A nanobody against a Planctomycetales transpeptidase domain protein

A valine near the end of a target helix sits at the centre of this site, surrounded by nanobody side chains. The target is a penicillin-binding protein transpeptidase domain-containing protein from Planctomycetales. All structures and binding effects here are computed, and none is measured.

Target sequence: MPGLSKRVLDTVRTGLQRVVEDPRGTGYKRVRLPGIAIAGKTGTAEVGGDLEDHAWFAGYVPARRPRVAFVVVLEHAGSGGRKAGPVARALVESLQVTGLIAPPSTAAATTRSQNSLP

Starting nanobody: QVQLVESGGALVQPGGSLRLSCAASGFDFSVSVVRWYRQAPGKEREWVAGMNSSGTIISYEDSVKGRFTISRDDARNTVYLQMNSLKPEDTAVYYCNVLYYGEYWGQGTQVTVSS

Here is the predicted structure of the unmutated complex.
Amino acid sequence: MPGLSKRVLDTVRTGLQRVVEDPRGTGYKRVRLPGIAIAGKTGTAEVGGDLEDHAWFAGYVPARRPRVAFVVVLEHAGSGGRKAGPVARALVESLQVTGLIAPPSTAAATTRSQNSLP
Amino acid sequence: QVQLVESGGALVQPGGSLRLSCAASGFDFSVSVVRWYRQAPGKEREWVAGMNSSGTIISYEDSVKGRFTISRDDARNTVYLQMNSLKPEDTAVYYCNVLYYGEYWGQGTQVTVSS
């Protein structure tokens, strides 16, 4: 992906972050968490017959220096943002609770056992 | 000036109970993710339990599930670890950990389970 890859990737990354972080994004109400930026895309995957479409969210966290990429699929749930969004939010919360992701911090260079470090 | 101060560590017999406390100050505790870790002699620090800011997502390491309970009191800026049915393998220094636009640690409190 020569030449165009950096500008194209930055544009795509900005768009994926806006899905969740912009108040008009489809993920703002249902995916967004305080304290960590999530990026991704809601989607609706068509199924055959008269069944409701699959709801999904595919994303990554943290948005700026990603540590985890993930996908949520709910079979026959309909709207991706309304149905898969809350599950994606809960997944990221679970990753934070276990310590699998943490926001970038200059405190990573300072000891975790010292409360008084600058 | 984030401060985390653990307390409640003690020597206890197998099968006994302890409640650890972690008093937090210097930040908005109510929006933080809280976790407990422990470090046994000669071992790496390991995650024990965690809880999101609203208290709606709670998780435990498999070996403590059913015996330990994490809880929080946002009015007192305090997180707790209730430890029941203690075993010798629970012997460790227990650390309070907070995720709030960075990762912060307390100094630890010693728990020893021995007959």

Numbering is sequential along each chain and follows no antibody scheme. The valine is target V97, and the incumbent is the best binder so far, initially the starting nanobody.

What does I57L do in CDR2, where isoleucine rests against target A90, E93 and V97? Predicted affinity is about the same. Leucine loses target A90, but binder Y101 gains hydrogen bonds to target G35, perhaps compensating.

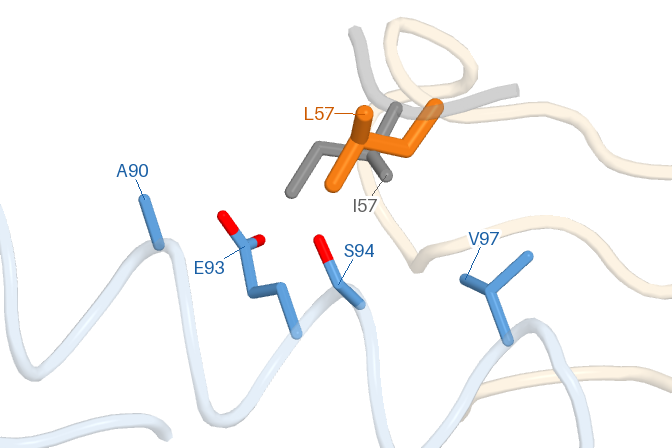
I57L, old side chain gray and new orange, with target A90, E93, S94 and V97 in blue. Throughout, dashed lines are the polar contacts of just the one model drawn; only those that persist from model to model count as bonds in the text.

How does S59G fare, removing a CDR2 side chain that grazes target V97 and T98? Predicted affinity is far lower. No reliable pose emerges, and such faint contacts do not explain the loss; glycine may loosen the backbone.

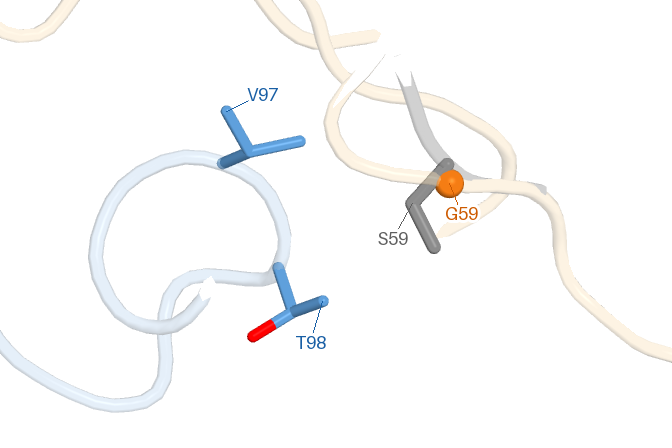
S59G overlaid on the earlier pose, beside target V97 and T98.

What about G50L, at a CDR2 glycine just reaching target V97? This design has much lower predicted affinity and cannot be placed confidently. There is probably too little room for leucine against the helix.

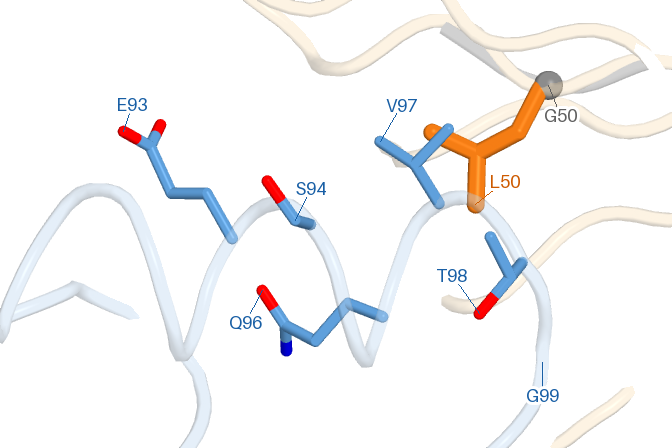
G50L overlaid on the earlier pose, near target E93, Q96 and V97.

What happens with R35Y/G50F, changing that glycine and a CDR1 arginine that hydrogen-bonds to the target's Q96 backbone and touches its V97 and G99? Predicted affinity is far lower, with no dependable pose. The lost bond, aromatic crowding or both could be responsible.

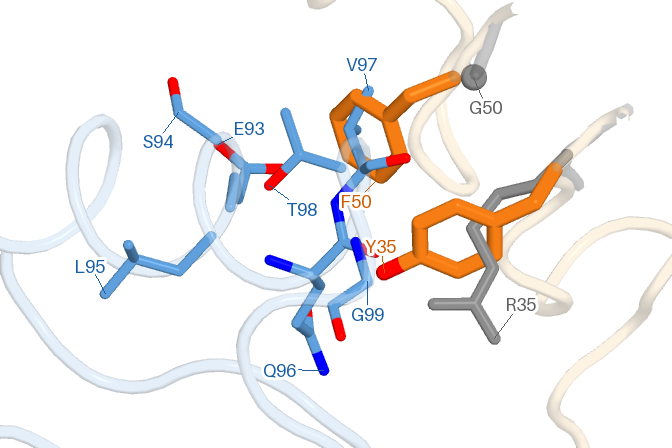
R35Y/G50F overlaid on the earlier pose, along target E93 to G99.

Does I57V, shortening the side chain against target A90, E93 and V97, make a difference? Predicted affinity hardly moves. Valine keeps only target V97, while a shift brings binder V31 against target P34, possibly offsetting the loss.

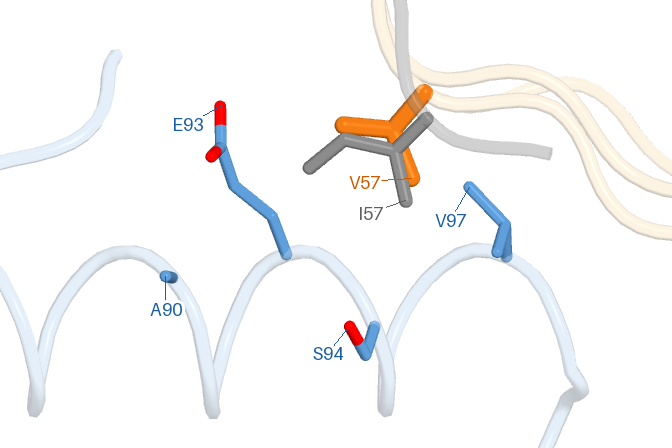
I57V with target A90, E93, S94 and V97.

What follows when R35N replaces the arginine bonded to the target's Q96 backbone? Predicted affinity is lower, and the binding geometry is uncertain. Asparagine can donate hydrogen bonds but is probably too short to reach.

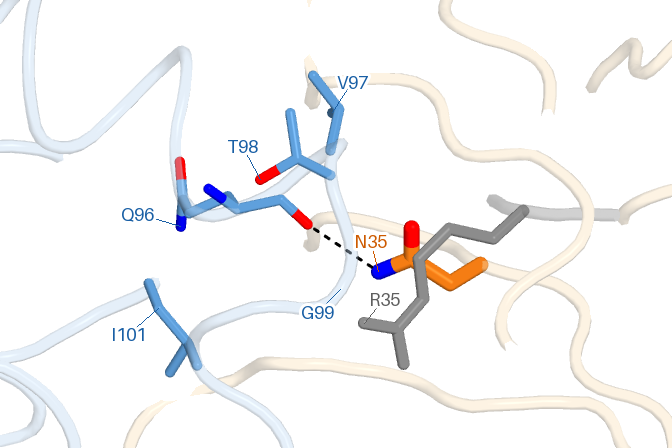
R35N near target Q96, V97 and G99.

How does V33M affect CDR1, where valine lies against target Q96 and V97? It leaves predicted affinity about level. Methionine also reaches target E93, while binder I57 trades target V97 for S94, suggesting a rearrangement with no net benefit.

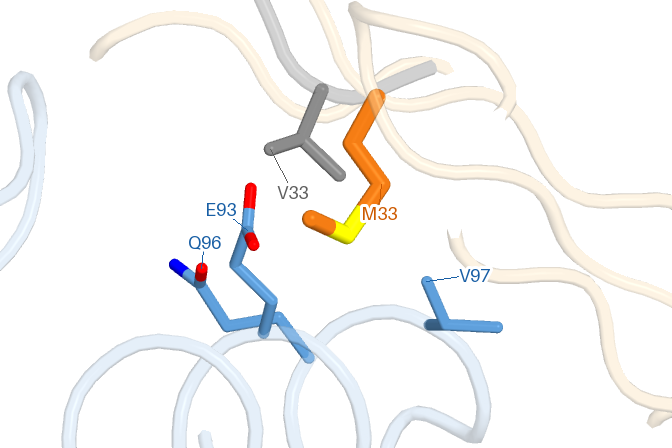
V33M with target E93, Q96 and V97.

What if I57H puts a polar ring where isoleucine meets target A90, E93 and V97? Predicted affinity is similar. Histidine touches target E93, S94 and V97, and binder R35 gains a hydrogen bond to the target's T98 backbone. This partly polar patch seems to accept either side chain.

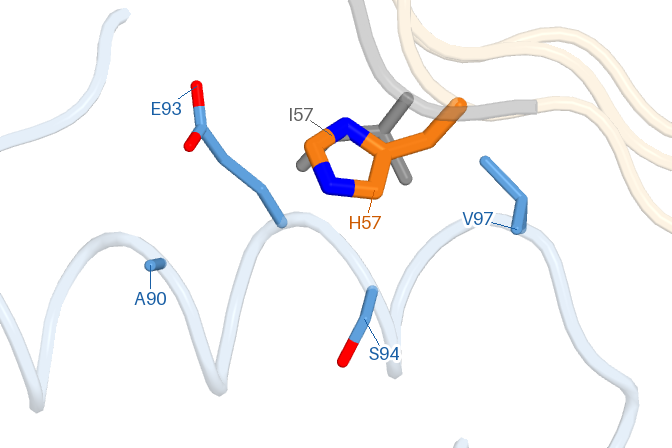
I57H with target A90, E93, S94 and V97.

What comes of N52Y/Y101W, replacing a CDR2 asparagine hydrogen-bonded to target E93 and a CDR3 tyrosine lying on target G35? The pair has lower predicted affinity and no trustworthy pose. Losing the asparagine's bond is a plausible cause, but the two effects are not separated.

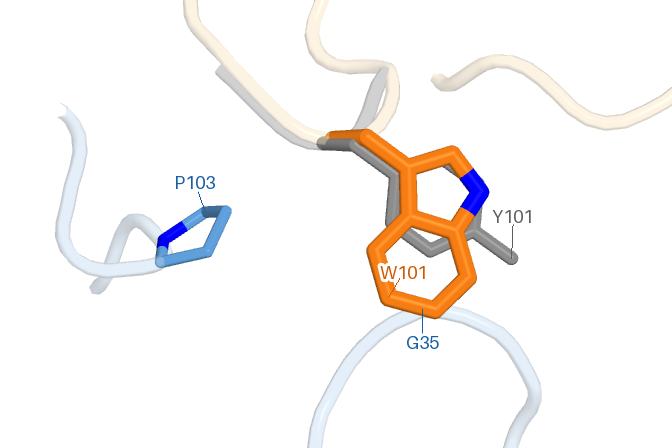
Y101W overlaid on the earlier pose, with target G35 and P103.

And V33Q/Y101H, at the valine touching target Q96 and V97 and the tyrosine touching target G35? Predicted affinity is essentially unchanged. Glutamine hydrogen-bonds to target Q96 but leaves V97, and histidine moves to target P34, apparently an even exchange.

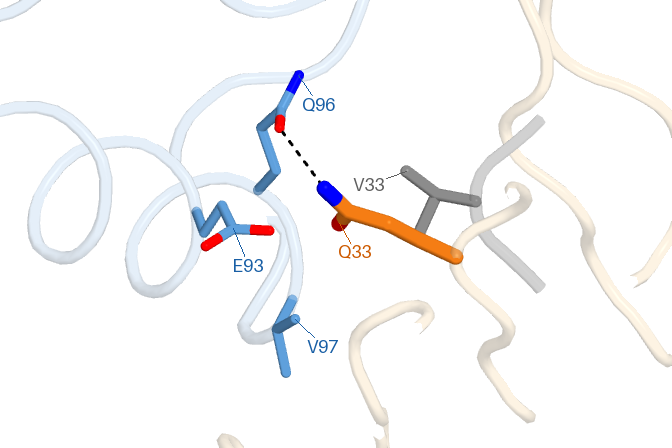
V33Q with target E93, Q96 and V97.

How does I57N do, setting an amide against target A90, E93 and V97? Predicted affinity holds steady. A hydrogen bond to target S94 replaces those contacts, binder V31 meets target P34, and binder Y101 bonds to target G35, backbone to backbone. Position 57 evidently need not be hydrophobic.

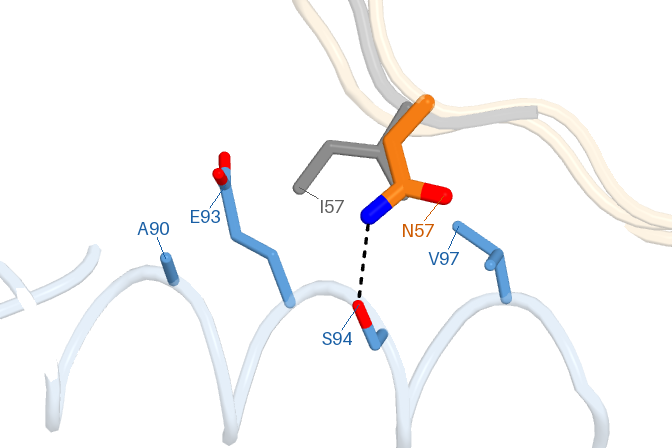
I57N with target A90, E93, S94 and V97.

What does S59T/G102L change, where serine skims target V97 and T98 and a CDR3 glycine skims target P103? Little changes in predicted affinity. Threonine settles against target V97 and binder Y104 meets target Q114, while leucine only brushes target T110 and Q114. These additions may be too peripheral to matter.

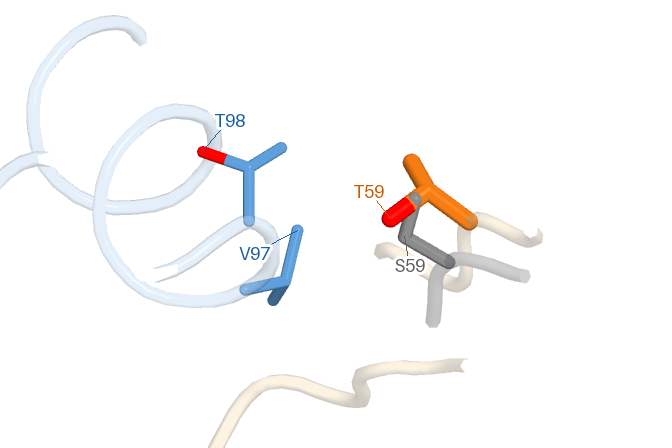
S59T with target V97 and T98.

What is the effect of R35F, at the arginine contacting target Q96, V97 and G99? Predicted affinity is far lower, without a credible pose. Phenylalanine's ring cannot donate a hydrogen bond to backbone oxygen; with the asparagine and tyrosine designs, this suggests a need for a long, flexible donor.

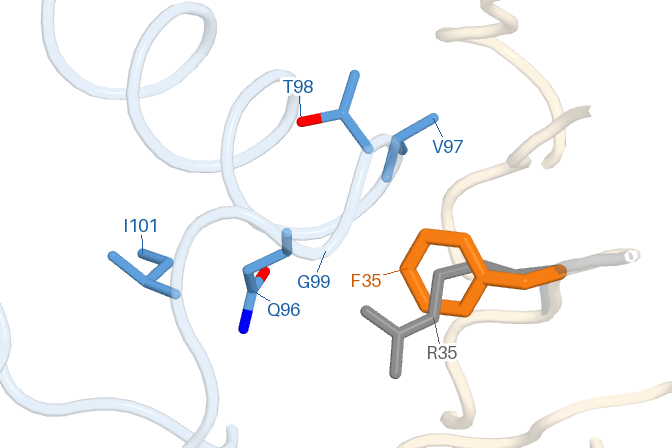
R35F overlaid on the earlier pose, near target Q96, V97 and G99.

What about L99P, at a CDR3 leucine against target Q96, A102 and P103? Predicted affinity is far higher, and this design replaces the starting nanobody as the incumbent. Proline keeps only target Q96, but the pose shifts: binder V31 meets target P34, binder Y100 meets target G35, and binder Y101 forms a backbone hydrogen bond with that glycine. Some of these contacts also appear in neutral designs, so proline's restricted backbone may contribute by holding CDR3 in a suitable shape.

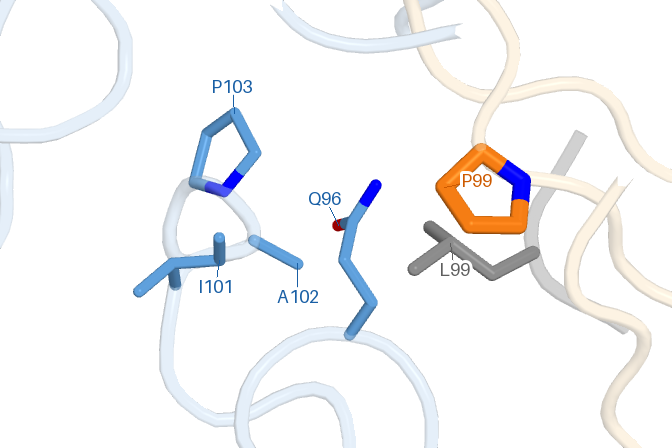
L99P with target Q96, I101, A102 and P103.

With P99 carried forward, how does V33T/Y100D fare, changing the valine on target Q96 and V97 and the CDR3 tyrosine on target G35? Predicted affinity is lower. Threonine adds a hydrogen bond to target Q96, and aspartate one to the target's A37 backbone, but binder Y101 loses one to target G35. The new bonds may not repay the cost of drawing polar groups out of water.

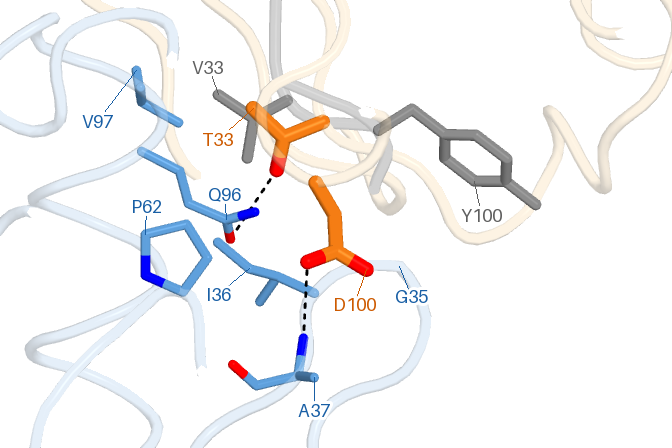
V33T/Y100D with target G35, I36, A37, Q96 and V97.

What does V33T do alone, at the same contact with target Q96 and V97? Predicted affinity roughly matches the incumbent's. Threonine, shaped much like valine, keeps both contacts, which points to Y100D as the likely liability in the preceding pair.

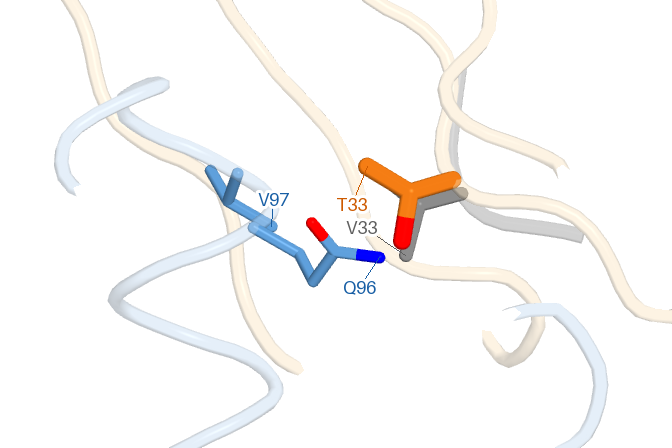
V33T with target Q96 and V97.

Where does P99L/E103Q lead, replacing the proline on target Q96 and a CDR3 glutamate on target P103? It gives lower predicted affinity. Leucine still touches target Q96 and glutamine moves to target A102, but binder Y100 and Y101 lose contact with target G35 and I36, respectively. This fits a loop-shaping role for proline, although E103Q may contribute.

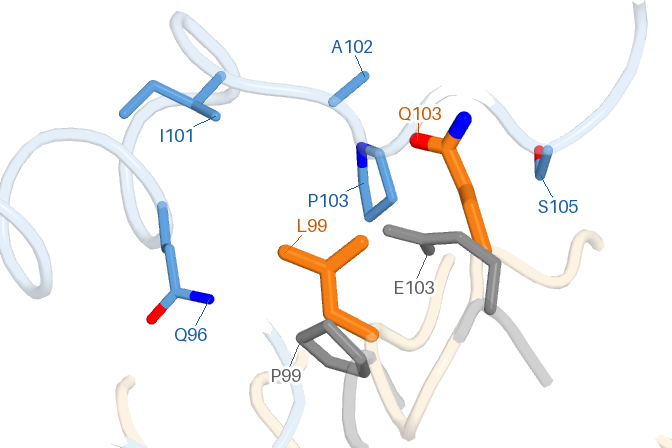
P99L/E103Q with target Q96, A102 and P103.

What happens with Y101W/G102A, where tyrosine hydrogen-bonds to the target's G35 and touches its G35, I36 and L117, and glycine grazes target S116? Predicted affinity is higher, making this the incumbent. Tryptophan spans target P34 through A37 and keeps the backbone-to-backbone bond, while alanine lightly brushes target P103 to S105 and A109. Binder R35 also gains a bond to the target's I101 backbone. The broader ring plausibly covers the loop better, but neither mutation is tested alone.

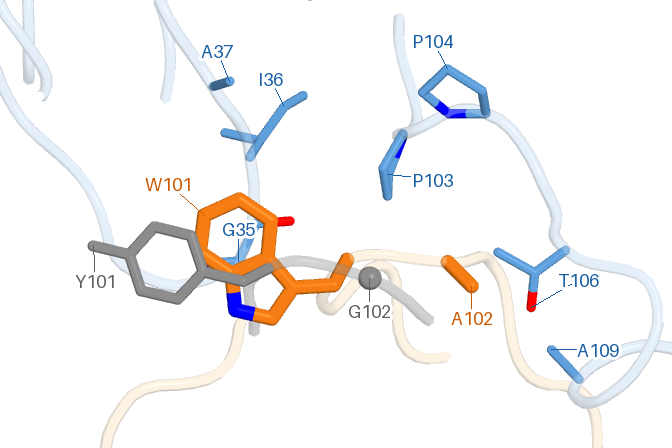
Y101W/G102A with target G35, I36, A37, P103, P104 and A109.

On that background, what does Y100D do to the tyrosine's contact with target P34 and G35? Predicted affinity is far lower. Aspartate instead touches target I36 and makes a backbone hydrogen bond to target R64, while binder N52, I57 and P99 lose packing against target E93, A90 and P103, respectively. A small charged group probably cannot replace a ring lying over proline and glycine.

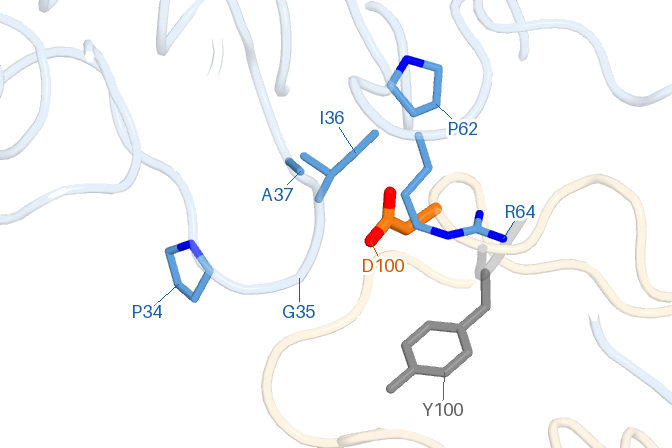
Y100D with target P34, G35, I36 and R64.

The best design overall is L99P/Y101W/G102A, with far higher predicted affinity than the start and an interface modelled with moderate confidence.

Its sequence: QVQLVESGGALVQPGGSLRLSCAASGFDFSVSVVRWYRQAPGKEREWVAGMNSSGTIISYEDSVKGRFTISRDDARNTVYLQMNSLKPEDTAVYYCNVPYWAEYWGQGTQVTVSS

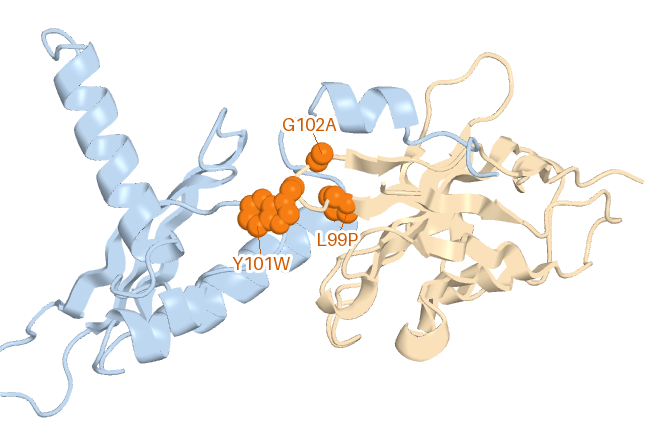
The final complex, target pale blue and binder pale orange, with side chains that differ from the start as orange spheres.

What does this target want from a binder? Along the target helix, the predictions favor keeping binder R35, which hydrogen-bonds to the backbone of target Q96 and I101. Binder W47 bonds to the target's V97 backbone and binder N52 to target E93, though neither is mutated alone. At the target's P34 to A37 loop, they favor a CDR3 with proline at 99, tyrosine at 100, and tryptophan at 101 paired with alanine at 102.

Binder positions 33 and 57 accept both hydrophobic and uncharged polar side chains with little predicted effect. The predictions argue against short or aromatic replacements at binder position 35, bulk at 50, glycine at 59 and aspartate at 100.